The target is a DUF4288 domain-containing protein from Neisseria.

Target sequence: MEKYFCVGLLYCSIRNGMPADDDWFEESLVLIRALDSETAKQAAAAYAAERETAYRSMSDDSVRWHWLGITGVFDVCDSVSTPEGRAEVFSRMLKRHEIPAVVMP

Starting binder: GRILEVYVSIKGPYLIVLIAFQPDPDEADDEDDEDANLPKLRIFIFEINENTGNLKLIPNPALPKVQ

Modelled complex:
């Protein structure tokens, strides 16, 4: 029987193709409906790859968000529903010294 | 269980609270589930009354199309 897991995803911004010490990171927590945590992690990785984005900022910088890996997996206690079996429920911006350990690239 | 982390965010009129915790070993109900030792997450979504600031818990949340 399927249930919900929550998977943490970490992304790094790259501005104008040049990594920098002051780059921003994003951690996103995503609900995933799956049979087990391994399947949830695989689905989360696929979603993370889809979510990699690129845009131009207000200062006309080229910004790309690159997925680095999974920061954690949680067993969701609650009965929830999502339209497609997944939903982002939290995100935060982090600096390099604040990033959590990555457990899966 | 021990609380590991609390995640709080606001989206539109909603306050979303996620509580991550490690279950106590004695509370495990299903010994055959290799996921039984994962940290657990509870999700609370409140609607914020714009005028009073009062919070109303939304039961059985059907999460909208929020990626």
């Amino acid at each position: 029987m399927e249930k919900y897991f929550c998977v943490g995803l970490l992304y790094c911004s790259i501005r104008n193709g040049m990594p920098a010490d002051d780059d921003w990171f994003e951690e996103s927590l995503v609900l995933i409906r799956a049979l087990d945590s391994e399947t949830a992690k695989q689905a989360a990785a696929a979603y993370a790859a889809e979510r990699e984005t690129a845009y131009r900022s207000m200062s006309d910088d080229s910004v790309r968000w690159h997925w680095l890996g999974i920061t954690g997996v949680f067993d969701v206690c609650d009965s929830v529903s999502t339209p497609e079996g997944r939903a982002e429920v939290f995100s935060r911006m982090l600096k390099r010294h604040e990033i959590p350990a990555v457990v899966m690239p | 269980g021990r609380i590991l982390e609390v995640y709080v965010s606001i989206k539109g009129p909603y306050l979303i609270v996620l509580i991550a915790f490690q279950p106590d070993p004695d509370e495990a109900d299903d010994e055959d589930d290799e996921d039984a030792n994962l940290p657990k997450l509870r999700i609370f979504i409140f609607e914020i009354n714009e005028n009073t600031g009062n919070l109303k818990l939304i039961p059985n949340p059907a999460l909208p199309k929020v990626q």

All structures and changes in binding described here are computed predictions, unconfirmed by measurement.

Trial 1 makes I16F+I43L in the starting binder, which is the parent (the best design so far). Both sit on strands: I16 grazes target V89, while I43 packs against target L31 and V76 and hydrogen-bonds through its backbone to D78. The pair is expected to make little difference, and the parent stays. F16 still only grazes V89, and L43 loses the packing but keeps the hydrogen bond, suggesting that this packing is dispensable.

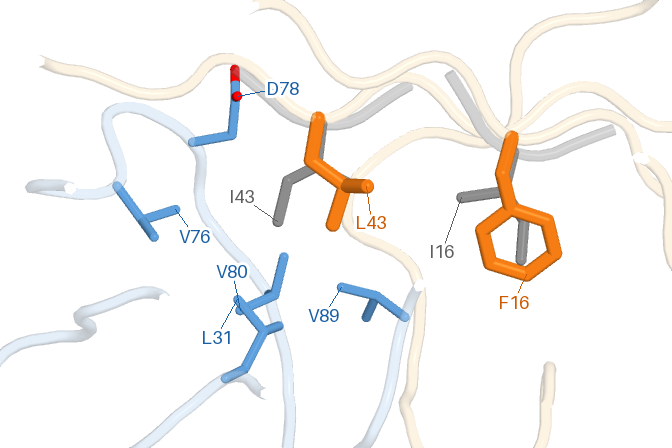
I43L and I16F near target L31, V76, D78 and V89, with old side chains gray, new ones orange and target residues blue. These views use one predicted model apiece and draw its polar contacts as dashes; some don't hold up in repeat predictions, and the text doesn't count them.

Trial 2 is F21L+D35H+P39Y+P64Y. F21 rests on target C77, and in the binder's loops D35 hydrogen-bonds to target S37 and touches F5, P39 lies against F74, and P64 brushes P83. This set is expected to hurt and is dropped. Y39 keeps proline's contacts and Y64 settles onto P83, but L21 loses C77 and H35 loses S37. Those losses may contribute, though no single mutation can be blamed.

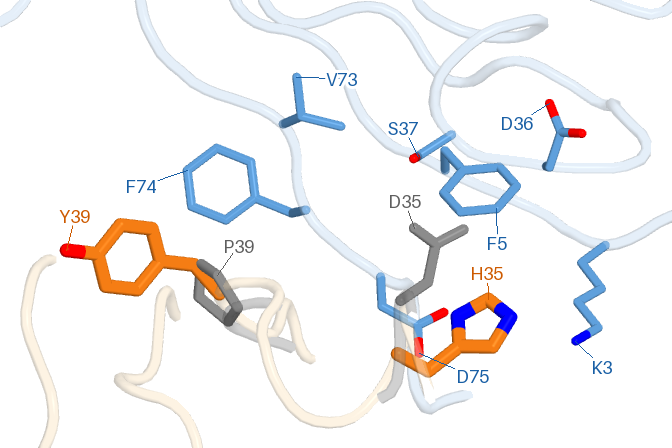
D35H and P39Y beside target F5, S37, F74 and D75.

Trial 3, I43Y+P61V, changes the isoleucine lying on target L31 and V76 and a loop proline that skims target S79, V80 and S81. It is expected to hurt badly and is discarded. No reliable bound arrangement emerges, so there are no new contacts to read. Tyrosine may be too bulky for position 43, but the two mutations are not separated here.

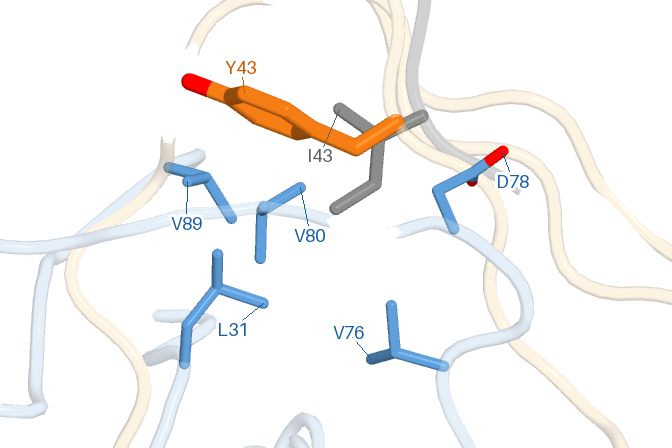
I43Y overlaid on the parent's pose, near target L31, V76 and D78.

Trial 4 combines G53E+K56E+P64K+K65A. The first two positions, on the binder's fourth strand, make no lasting contact, and P64 and K65 lightly touch target P83. Predicted binding is essentially unchanged, so the parent remains. K64 packs on P83, A65 loses touch, and neither glutamate engages the target, which probably explains why the added negative charge matters little.

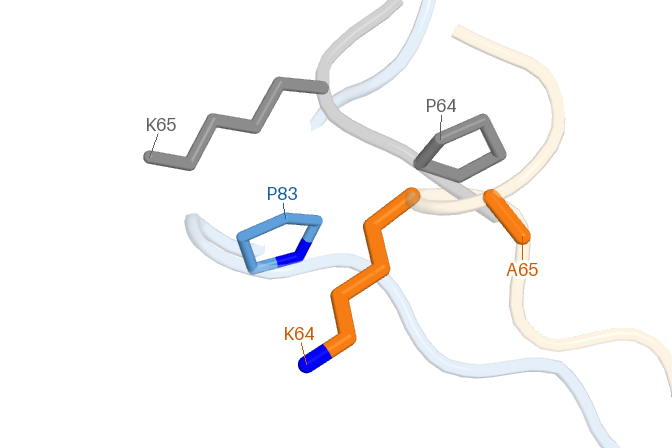
P64K and K65A next to target P83.

In trial 5, S9L+D35R replaces a first-strand serine lying on target F90 and the aspartate bonded to target S37. The mutations are expected to hurt and are not kept. L9 still packs on F90, while R35 leaves S37 and F5 for target K3. That brings two positive charges together, and their repulsion is a plausible cause.

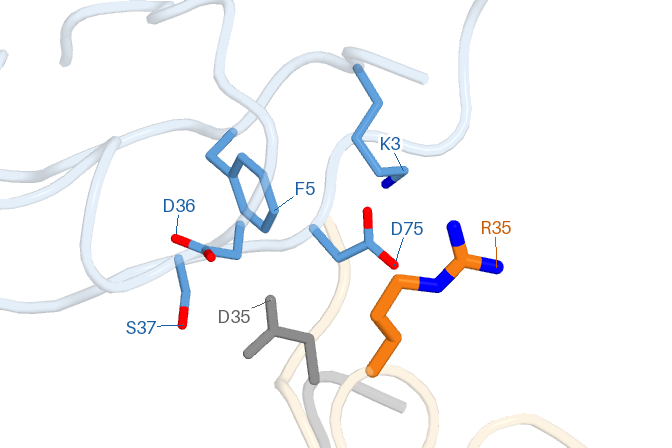
D35R among target K3, F5, D36 and S37.

Trial 6 tests Y7Q+I16L+L38Y+P64I. On the binder's first strand, Y7 lies against target L29 and F90. Loop residue L38 covers target F5, and I16 and P64 just reach V89 and P83. Together the mutations are expected to hurt greatly, and the parent stands. The complex cannot be modelled with confidence. Removing an aromatic ring from a hydrophobic patch makes Y7Q a suspect, although the other mutations could share the cost.

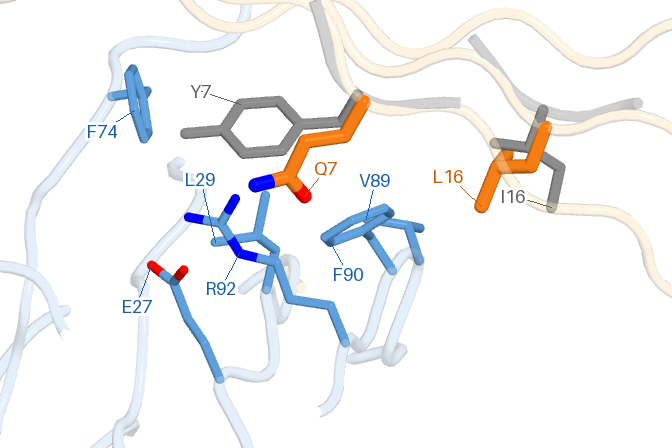
Y7Q and I16L superimposed on the parent's pose, with target L29, V89 and F90.

Trial 7, P39L+L41G, alters the start of the binder's third strand and the loop before it. P39 packs on target F74, and L41 on C6, F74 and V76. Their backbones pair with the target's, P39 at D75 and L41 at D75 and C77. This variant is expected to hurt severely and is set aside. The backbone hydrogen bonds survive and L39 still covers F74, but G41 has no side chain to pack. Backbone pairing alone seems insufficient, and flexible glycine may also weaken the strand.

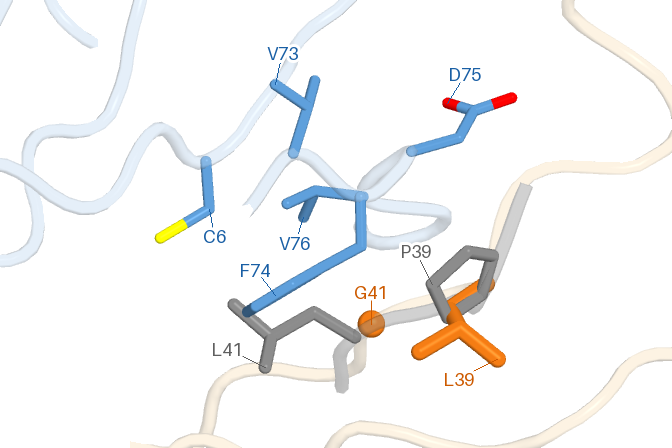
L41G and P39L against target C6, F74, D75 and V76.

Trial 8 shortens two side chains with V8A+L38A. V8 is marginally in contact with target F90, and L38 packs against target F5. The trimming is expected to hurt, leaving the parent in place. A8 behaves much like valine at the interface, but A38 no longer reaches F5, and nearby binder D35 lets go of S37. A large hydrophobic residue at 38 may help seat this loop.

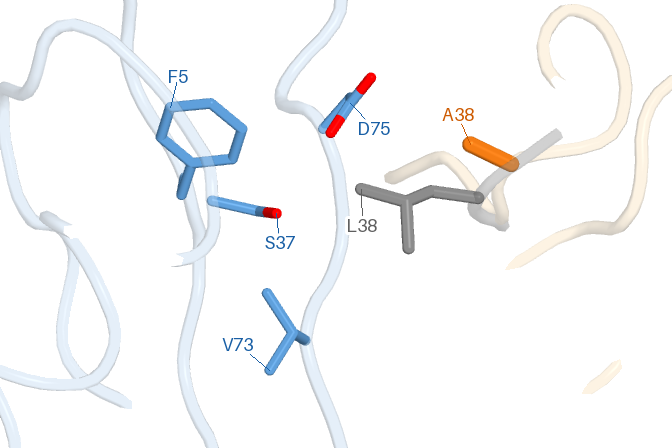
L38A near target F5, S37 and D75.

Trial 9, P61N+P64S, replaces two prolines near the binder's C-terminus that skim the target loop from S79 to P83. It is expected to help, and this design becomes the parent. N61 only brushes S81, but S64 packs on P83 and binder N60 gains a hydrogen bond to target D78, while binder L63 loses its backbone bond to S81. Proline restricts the backbone and cannot donate a hydrogen bond, so removing it may let the tail settle more comfortably.

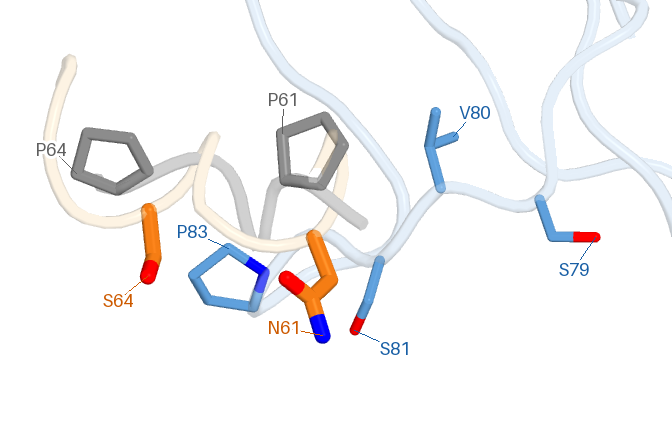
P61N and P64S along target S79, V80, S81 and P83.

Trial 10 applies L18R+F21A+N60K+N61Q to this parent. On the second strand, L18 packs on target V89 and F21 on C77. In the tail, N60 bonds to target D78 and N61 grazes S81. The combination is expected to hurt sharply and is rejected. No dependable pose is found. Putting a charge against V89 while stripping the ring from C77 could undo the hydrophobic packing, but the cause remains uncertain.

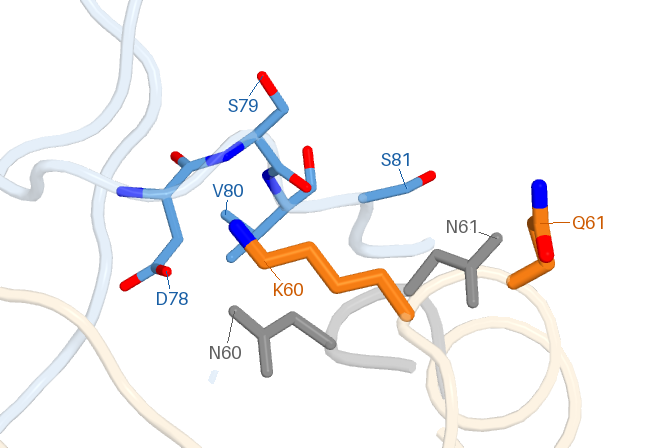
N60K and N61Q placed on the parent's pose, beside target D78, S79, V80 and S81.

Trial 11 is I43V+I58L+N61V+A62D. I43 touches target L31 and keeps its backbone bond to D78, N61 grazes S81, and I58 and A62 make no stable contact. These mutations are expected to help, and all four pass into a new parent. V43 retains only the backbone bond, L58 stays out of contact and D62 brushes S81. V61 packs on target D78 and V80, and both it and binder L63 pair their backbones with S81. Binder S9 and K11 also engage target V89, though N60 releases D78.

Valine favors an extended backbone, which may suit the pairing with S81, although its effect is not isolated. Its presence at 61 here also points to Y43 as the likelier problem in trial 3.

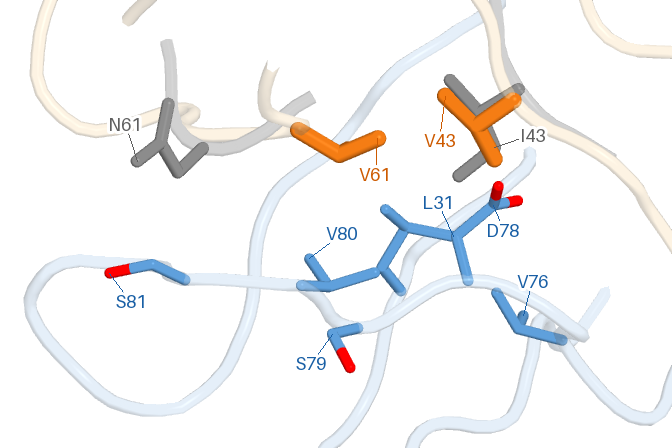
I43V and N61V with target L31, D78, V80 and S81.

Trial 12 tries E5Q+L57K+V61I+D62A. Binder E5 forms a salt bridge with target R92, L57 makes no regular contact, V61 holds target D78, V80 and S81, and D62 brushes S81. The changes are expected to hurt and are not adopted. Q5 merely grazes R92, and K57 and A62 lack steady contacts. I61 loses valine's packing, and both it and L63 lose their backbone bonds to S81, though binder S64 gains one. Even one extra carbon at 61 may shift the tail's fit.

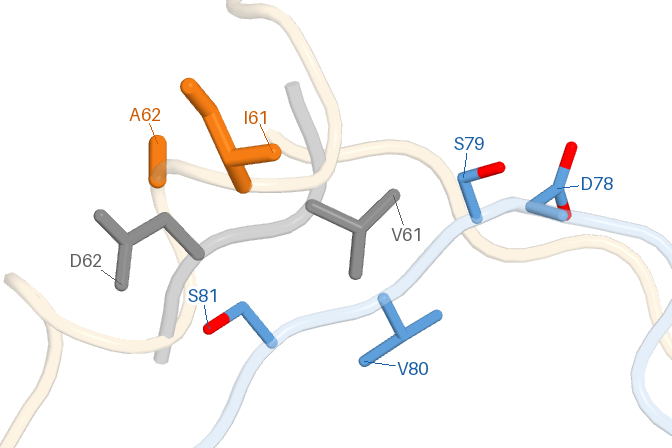
V61I and D62A beside target D78, V80 and S81.

Trial 13, L18Y+R42L, changes the leucine on target V89 and a third-strand arginine that lies on target C77 and now forms a salt bridge with D78. It is expected to hurt considerably, so the parent is retained. Y18 adds a hydrogen bond to the V89 backbone and packing on F90, and L42 keeps C77. However, the salt bridge disappears, binder S9 and K11 lose V89, and V61 loses its bond to S81. Tyrosine may gain its contacts by crowding out its neighbors, and leucine cannot complement D78's charge.

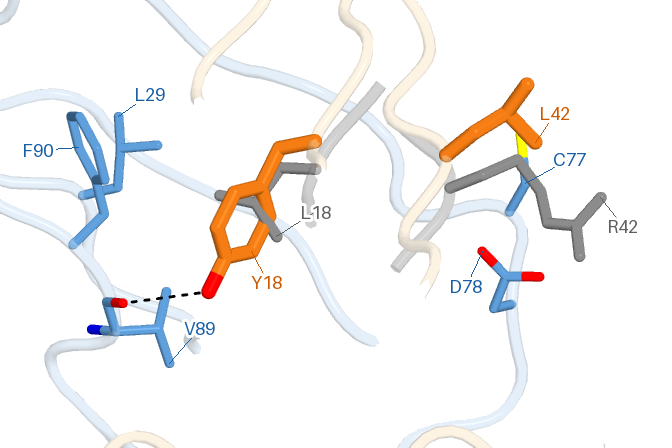
L18Y and R42L near target C77, D78, V89 and F90.

Trial 14 pairs V8R+P39V. V8 hardly reaches target F90, while P39 packs on F74 and bonds to the D75 backbone. The pair is expected to hurt a great deal and goes no further. The binder cannot be placed reliably, and the contacts do not explain why. Since tyrosine and leucine both preserved the contacts at 39, arginine disturbing the binder's own fold is one possibility.

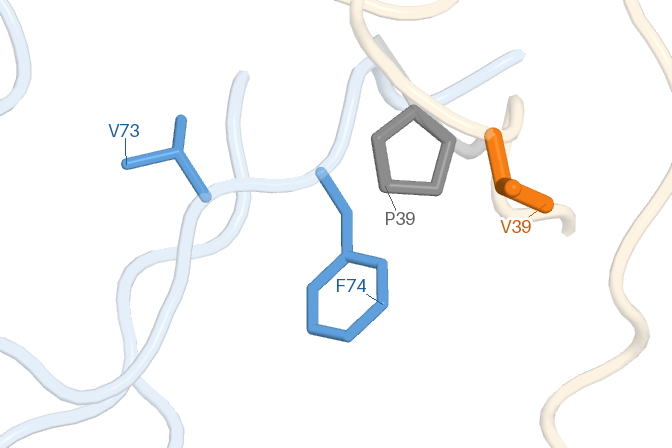
P39V laid over the parent's pose, next to target V73 and F74.

In trial 15, D26E+D30K changes two aspartates in the binder's acidic loop, neither in steady contact with the target. No real effect is expected, and the parent carries on. The new residues also stay clear of the target, so even a charge reversal appears tolerable here.

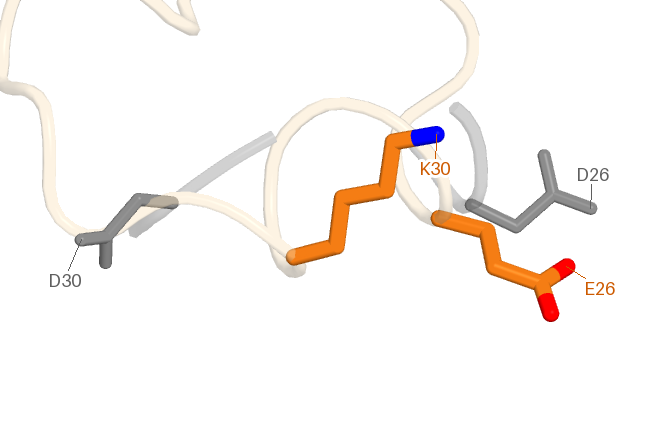
D26E and D30K, with no target residue close enough to show.

Trial 16 makes D35I+S64E. D35 hydrogen-bonds to target S37, and S64 now only skims target S81 and P83. Binding is expected to stay about level, and the parent is kept. I35 trades S37 for packing on target K3, F5 and D75, while E64 hydrogen-bonds to S81 and packs on T82 and P83. The S37 bonds thus look replaceable, although gains at 64 could mask a cost.

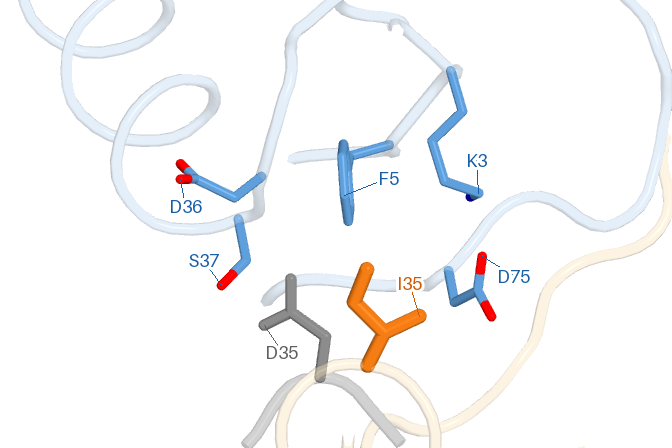
D35I among target K3, F5, S37 and D75.

Trial 17 is Y7R+V8I+L41H+R42F. Y7 covers target L29 and F90, V8 grazes F90, L41 packs on C6, F74 and V76, and R42 meets C77 and D78. The set is expected to hurt heavily and is abandoned. No trustworthy complex is predicted. Two hydrophobic contacts become polar and a salt-bridge partner is removed, so several causes are plausible.

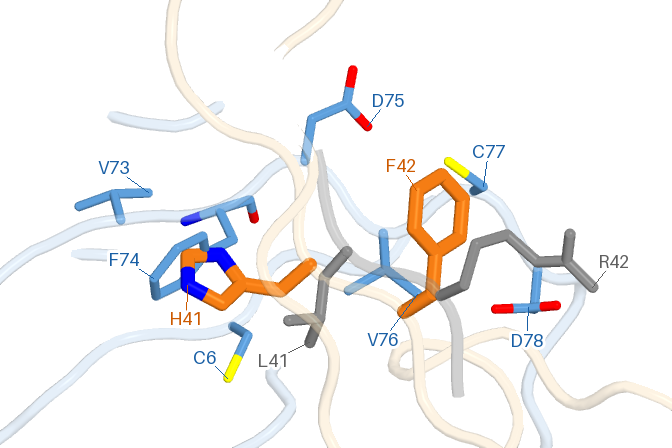
L41H and R42F overlaid on the parent's pose, along target C6, F74, V76, C77 and D78.

Trial 18, E5D+L38F, alters the glutamate paired with target R92 and the leucine on target F5 and D75. It is expected to be roughly neutral, and the parent holds. The shorter D5 loses R92. F38 leaves F5 to pack on target S37, V73, F74 and D75, and binder D35 releases S37. Either the new packing offsets these losses or the lost polar contacts contribute little.

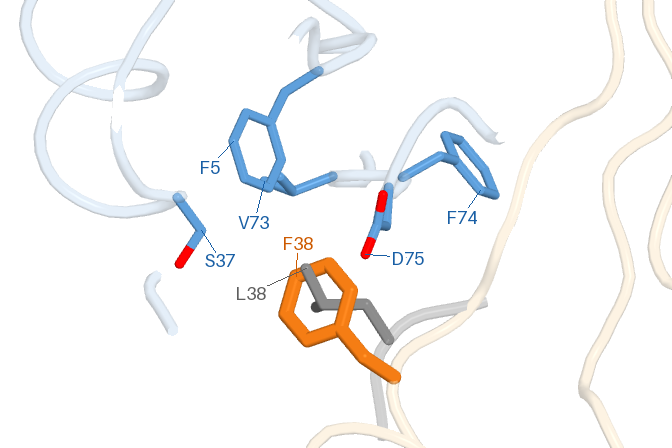
L38F near target F5, S37, V73, F74 and D75.

The best design overall comes from trial 11 and differs from the start by I43V+I58L+P61V+A62D+P64S. It is expected to bind far better than the starting binder, and its interface is modelled with confidence.

Final binder: GRILEVYVSIKGPYLIVLIAFQPDPDEADDEDDEDANLPKLRVFIFEINENTGNLKLLPNVDLSKVQ

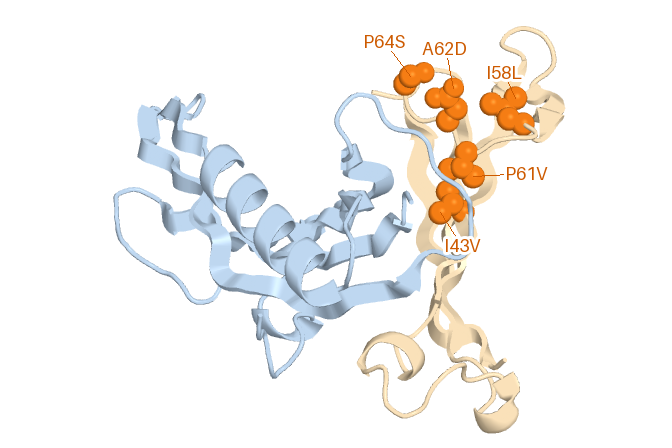
The whole final complex, with the target pale blue, the binder pale orange and side chains that differ from the start as orange spheres.

The predictions favor a binder whose residues 39 to 43 run along target F74 to D78, pairing backbones and placing leucine at 41 against C6, F74 and V76. Binder K40 and R42 supply positive charges for target D75 and D78, and a modest aliphatic residue suits 43. Around this strand, the favored designs keep aromatic Y7 on target L29 and F90, L18 on V89, F21 on C77 and a large hydrophobic side chain at 38. In the tail, they favor replacing the prolines, with valine at 61 and L63 both pairing with target S81. The bonds to target S37 and R92 appear more negotiable.

The predictions argue against glycine or polar residues at the hydrophobic anchors, bulky rings at 18 or 43, a positive charge at 35 near target K3, arginine at 8, and removing the charge at 42. Each of these was tried alongside other mutations, so the individual preferences remain inferences.